# Substitutions in a minibinder against small ribosomal subunit protein bS6c

The target was small ribosomal subunit protein bS6c.

Target sequence: MTKLNSYETLYIVKPELTEDSLAKLIESYQGLLLERGAKNIITQNRGRRTLKYMIKKYKDAHYVQMNYEGNGEVIQLLERAMKINESIVRFLTTAI

Starting binder sequence: QPKRRLRPGEGTAIAVRLLEHATPQVAKDLLETVESLELSKMDAKSFKKLFEEYKEDYEAEGSDEANEKVEYLEQMIKHLEEVIAAQ

In silico complex, binder last:
Amino acid sequence: MTKLNSYETLYIVKPELTEDSLAKLIESYQGLLLERGAKNIITQNRGRRTLKYMIKKYKDAHYVQMNYEGNGEVIQLLERAMKINESIVRFLTTAI
Amino acid sequence: QPKRRLRPGEGTAIAVRLLEHATPQVAKDLLETVESLELSKMDAKSFKKLFEEYKEDYEAEGSDEANEKVEYLEQMIKHLEEVIAAQ
């Protein structure tokens, strides 16, 4: 059995997204992880937060945190998907 | 003293701190924190990418305060490059 490692991904989303669009975005990343064999996926919508300094002209953003177990290939696919998505302002993945 | 491992949630806290509390003093404190961590190659690459993006934003802002933060970010990035190269 391939051993899975625990990861944490923070992603920050454009404030223009409606609650419905954000929920669909969250579901799409959860689905990507599930399709690639990730386990124990927990997503926390940390809410819309005001930024002290602008990032790419944004003064606030949606913060979403995702905890999951997976392998390096899952992370590469997830981060590639986030990188090409214009709705994603920033993301960070760390191992736990 | 021996370096410590990254704790669960700490990467998120570091990223959020730069977004919400980013004074030059916070950037200096983060440099010290990053230098105290025993980071895997993956985590070092993740932080380096994030800090490069923040540096770009602060350079675009161009204020004296932002430029001071850029100096600390550059030191963090250099440190992370050394961690990556050592592995």

Every structure and binding outcome described here came from computation, not from experiment.

## Step 1: D43I

Asp43, in the binder's third helix, rested against target Thr94 and hydrogen-bonded to the backbone of target Ala95. Predicted binding after D43I was worse than that of the starting design, which remained the current lead.

The variant could not be placed reliably on the target. An isoleucine side chain cannot form hydrogen bonds, so losing the link to Ala95 was a plausible cause.

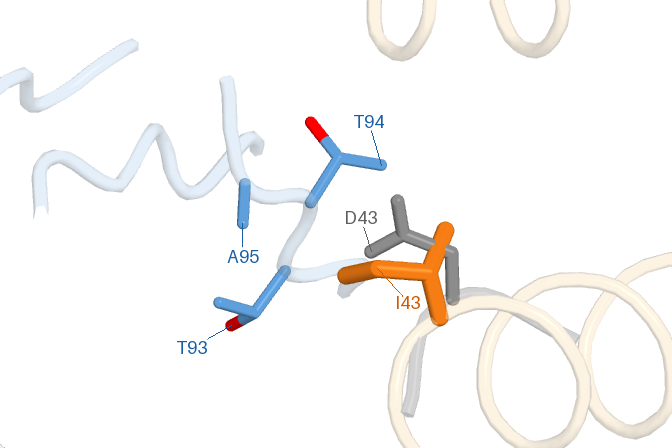
D43I beside target Thr93, Thr94 and Ala95, with the old side chain in gray, the new one in orange and target residues in blue. In every panel, a dashed line is a polar contact in that particular model; the text counts only contacts that most of the models share.

## Step 2: D43N

D43N replaced the same aspartate, next to target Thr94 and Ala95, with its amide. Against the current lead, the variant's predicted binding was judged far better, and D43N was carried forward.

Asn43 kept both interactions and also packed against Ala95, which binder Met42 stopped touching. Asparagine is neutral and can donate as well as accept hydrogen bonds, which probably suited this stretch of backbone better than a charged carboxylate did.

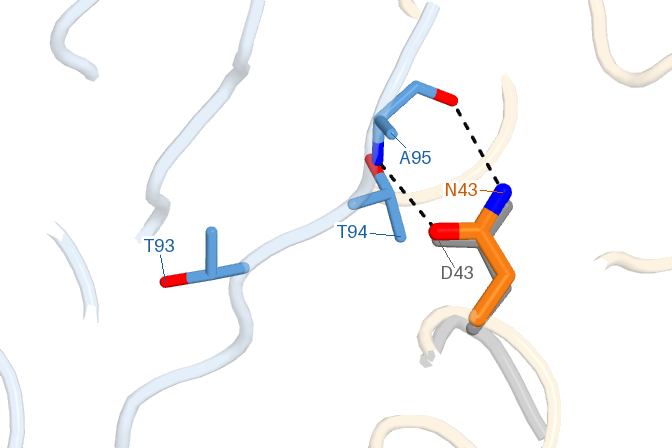
D43N beside target Thr93, Thr94 and Ala95.

## Step 3: L18V

Leu18, in the binder's first helix, only grazed target Tyr53. With L18V, affinity was predicted to fall, and leucine stayed.

Val18 grazed Tyr53 too, so the contacts did not explain the loss. Valine branches close to the backbone and favors helices less than leucine does, which may have unsettled the binder itself.

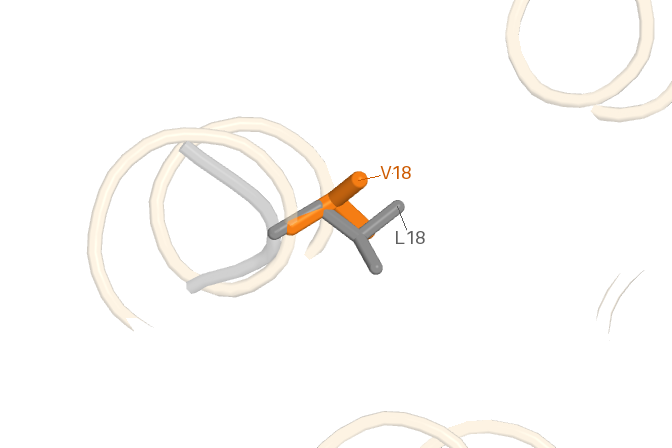
L18V, with no target residue near enough to be drawn.

## Step 4: M42L

Met42, in the binder's third helix, lay against target Tyr7 and Thr93. Modelled binding after M42L was on par with that of the current lead, which kept methionine.

Leu42 touched target Thr94 instead. One hydrophobic contact apparently made up for the others.

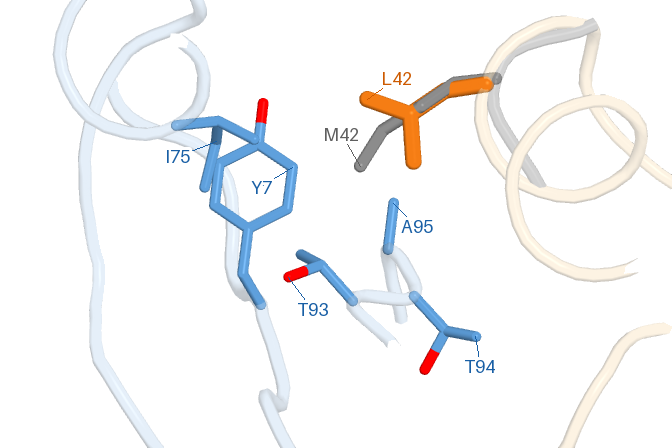
M42L among target Tyr7, Ile75, Thr93, Thr94 and Ala95.

## Step 5: N43S

N43S shortened binder Asn43, which packed against target Thr94 and Ala95 and bonded to the latter's backbone. The variant's computed binding was judged worse than the current lead's, so asparagine was retained.

Ser43 kept the hydrogen bond but lost the packing. Elsewhere, binder Met42 regained target Ala95, binder Thr12 gained a backbone hydrogen bond to target Glu8, and binder Glu53 lost one to target Arg90. Taken together, the variants suggested that position 43 did best with a neutral polar group large enough to pack.

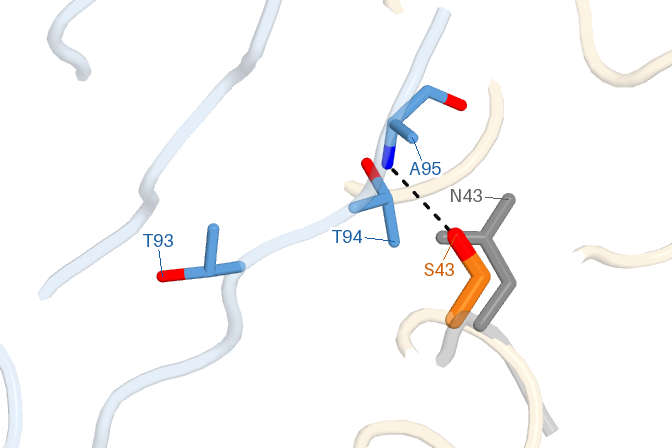
N43S beside target Thr93, Thr94 and Ala95.

## Step 6: Y58L

Tyr58, in the binder's third helix, leaned on target Tyr53. With Y58L, affinity was expected to rise, and the current lead became D43N+Y58L.

Leu58 still met Tyr53. Binder Leu19 lost its packing with target Ile55 and Tyr63, and binder Glu53 lost its backbone hydrogen bond to target Arg90, so the contacts offered no clear explanation. The smaller leucine may simply have fitted more comfortably against the target's ring.

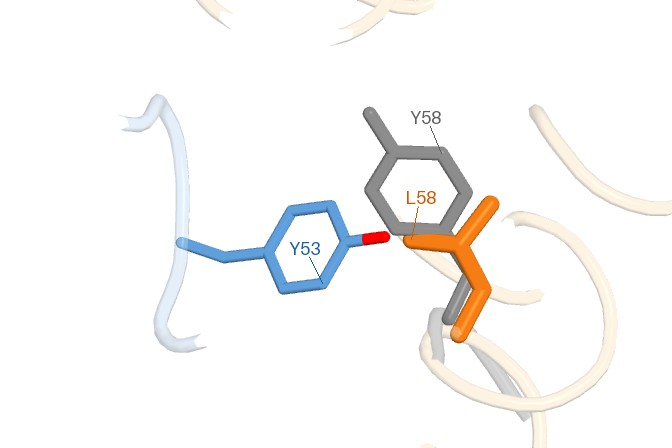
Y58L next to target Tyr53.

## Step 7: V16T

Val16, in the binder's first helix, sat against target Tyr63. Predicted binding after V16T matched that of the current lead, and the substitution was not kept.

Thr16 made the same contact. Threonine has nearly valine's shape, with a hydroxyl in place of one methyl, so shape seemed to matter more here than polarity.

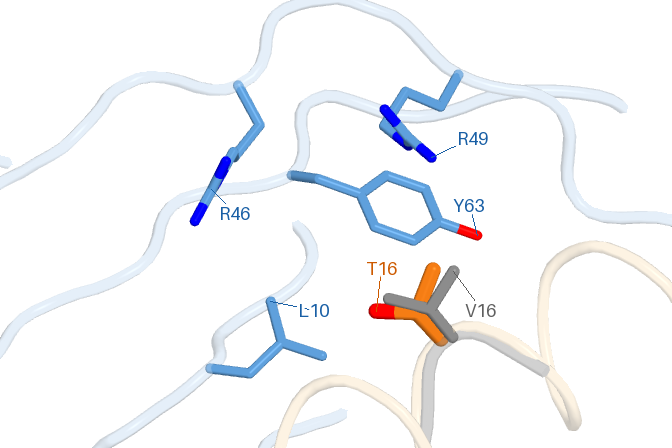
V16T with target Leu10, Arg46, Arg49 and Tyr63.

## Step 8: E10D

Glu10, in the binder's first helix, made only glancing contact with target Glu8. The E10D variant was compared with the current lead, and its predicted binding was judged far worse. Glutamate stayed.

No dependable bound arrangement emerged, and the faint original contact did not account for so large a loss. Aspartate holds the same charge closer to the backbone and is a poorer helix former, so it may have disturbed the local structure.

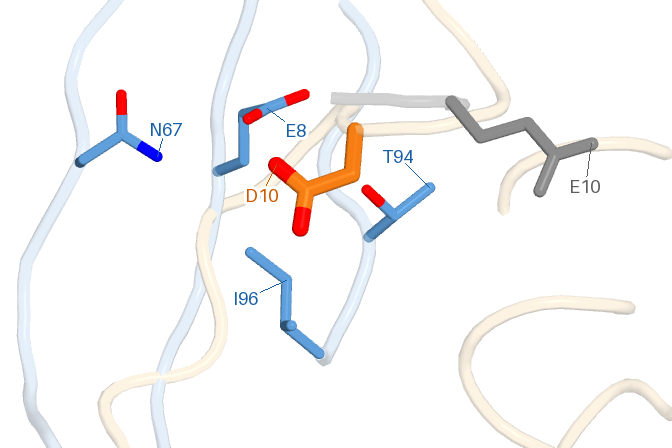
E10D overlaid on the earlier design's pose, near target Glu8, Asn67, Thr94 and Ile96.

## Step 9: E53R

Glu53, in the binder's third helix, packed against target Arg90 and formed a salt bridge with it. With E53R, affinity was predicted to fall sharply, and the substitution was dropped.

The variant's position on the target was uncertain. Reversing the charge would remove the salt bridge and bring two positive side chains together, the likeliest reason for the loss.

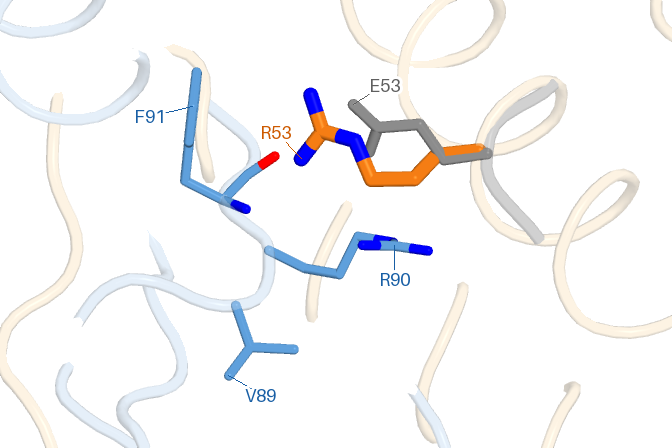
E53R overlaid on the earlier design's pose, near target Val89, Arg90 and Phe91.

## Step 10: L6Q

Leu6, in the loop before the binder's first helix, rested on target Thr94. Computed binding after L6Q was far worse than that of the current lead, which kept leucine.

The modelled complex was too uncertain to assign new contacts. Glutamine is costly to bury without hydrogen-bond partners, so the loop may have lost a hydrophobic anchor.

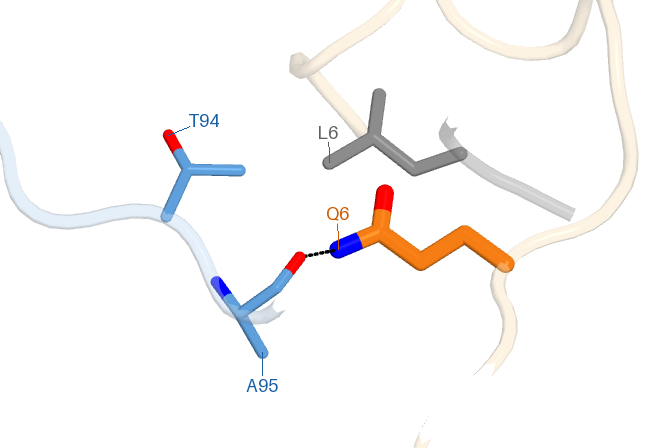
L6Q beside target Thr94 and Ala95.

## Step 11: K69I

Lys69, in the binder's fourth helix, just brushed target Lys52. Set against the current lead, the K69I variant was judged far better in predicted binding. The current lead became D43N+Y58L+K69I.

Ile69 packed against target Tyr53. Binder Glu20 and Tyr54 also gained packing with target Tyr63 and Ile55, respectively, and binder Ala22 gained a backbone hydrogen bond to Lys52. The substitution probably helped by covering the aromatic ring with a hydrophobic side chain, by removing a positive charge near Lys52, or both.

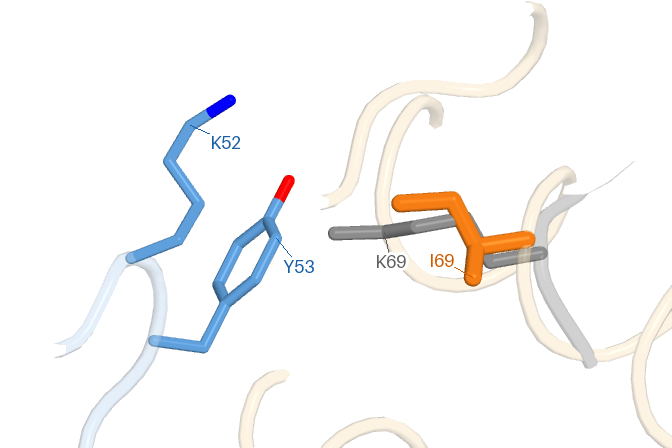
K69I beside target Lys52 and Tyr53.

## Step 12: K49T

Lys49, in the binder's third helix, scarcely reached target Phe91 in the current lead. With K49T, affinity was expected to hold steady, and the substitution was not adopted.

Thr49 had no consistent partner on the target, while binder Thr12 gained a backbone hydrogen bond to target Glu8. The lysine's contact had apparently contributed little.

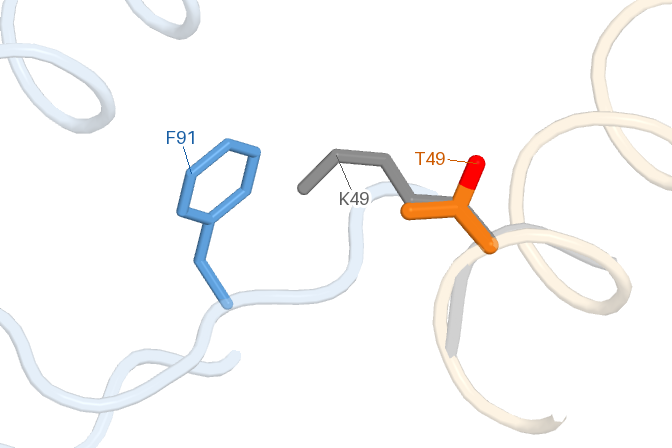
K49T near target Phe91.

## Step 13: V16T

V16T was tried again, now with Ile69 in the binder and Val16 still against target Tyr63. Modelled binding was on par with that of the current lead, so valine remained.

Thr16 kept that contact, and binder Thr12 added a backbone hydrogen bond to target Glu8 and packing with target Gln65. Extra contacts in a model evidently did not guarantee a predicted gain.

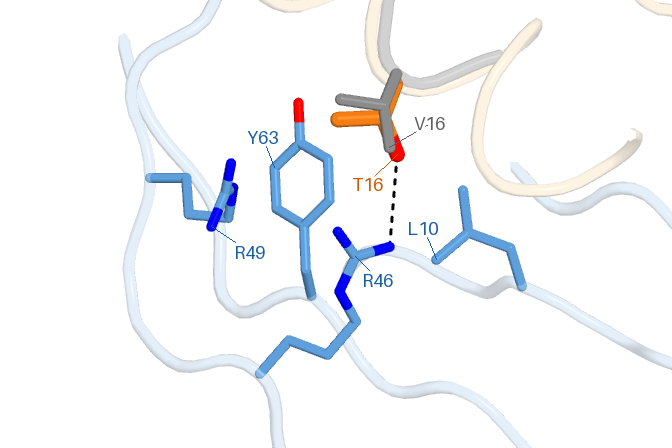
V16T among target Leu10, Arg46, Arg49 and Tyr63.

## Step 14: G11A

Gly11, in the binder's first helix, lay at the edge of contact with target Glu8, Leu92 and Thr94. The G11A variant's predicted binding was judged equivalent to the current lead's, and glycine stayed.

Ala11 and binder Met42 both gained packing with Thr94, and binder Thr12 gained a backbone hydrogen bond to Glu8. There seemed to be room for a methyl group, but little reward for it.

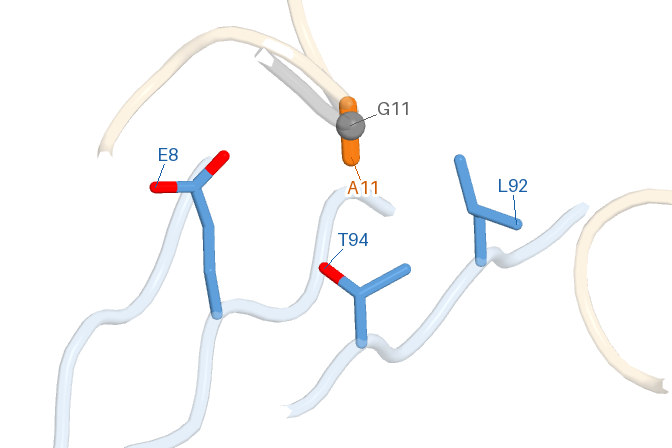
G11A with target Glu8, Leu92 and Thr94.

## Step 15: K49D

K49D reversed the charge of binder Lys49, which lightly touched target Phe91. Affinity was predicted to stay about the same, leaving the current lead in place.

Asp49 made no lasting contact with the target. Positive, neutral and negative side chains had now fared alike here, suggesting a position largely exposed to solvent.

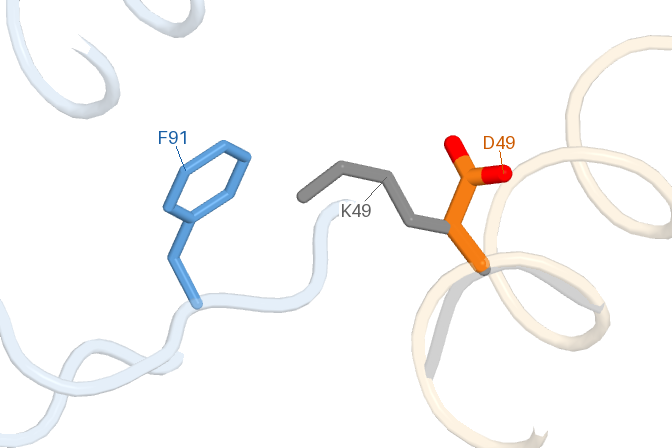
K49D near target Phe91.

## Step 16: F47L

Phe47, in the binder's third helix, lay across target Leu92 and Thr94. Computed binding after F47L was level with that of the current lead, and phenylalanine was retained.

Leu47 held on to Leu92 but lost Thr94. Hydrophobic contact with Leu92 appeared sufficient without an aromatic ring.

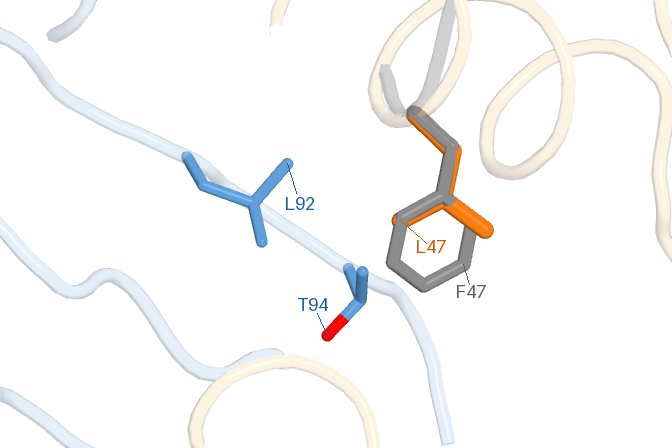
F47L beside target Leu92 and Thr94.

## The final design and what the target wants

The best design was D43N+Y58L+K69I, with a confidently modelled interface and far better predicted binding than the start.

Final sequence: QPKRRLRPGEGTAIAVRLLEHATPQVAKDLLETVESLELSKMNAKSFKKLFEEYKEDLEAEGSDEANEIVEYLEQMIKHLEEVIAAQ

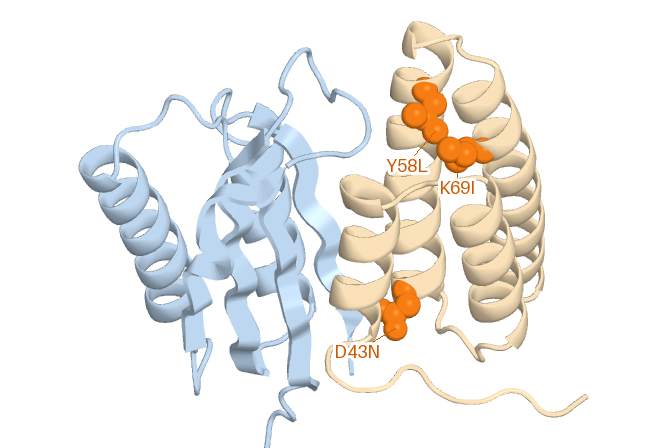
The whole final complex, with the target in pale blue, the binder in pale orange and the side chains changed by D43N+Y58L+K69I as orange spheres.

Along the target strand from Arg90 to Ala95, the predictions favored a neutral amide at binder position 43, able both to pack and to bond to the backbone. They also favored leucine at position 6 against Thr94, and an acidic side chain at position 53, which joined binder Asp57 in pairing with Arg90. Binder positions 42 and 47 supplied hydrophobic packing and each accepted leucine.

Around target Tyr53, the predictions favored aliphatic side chains, with leucine at binder position 58 and isoleucine at 69. Other modelled links went untested, including those from binder Thr12, Glu20 and Glu65 to target Glu8, Arg49 and Lys52, respectively. Binder positions 11, 16 and 49 tolerated the substitutions tried without benefiting.

The predictions disfavored isoleucine, serine or aspartate at binder position 43, arginine at 53, glutamine at 6 and lysine at 69. They also favored keeping binder Glu10 and Leu18, where seemingly conservative substitutions lowered computed binding even though neither residue had much contact with the target.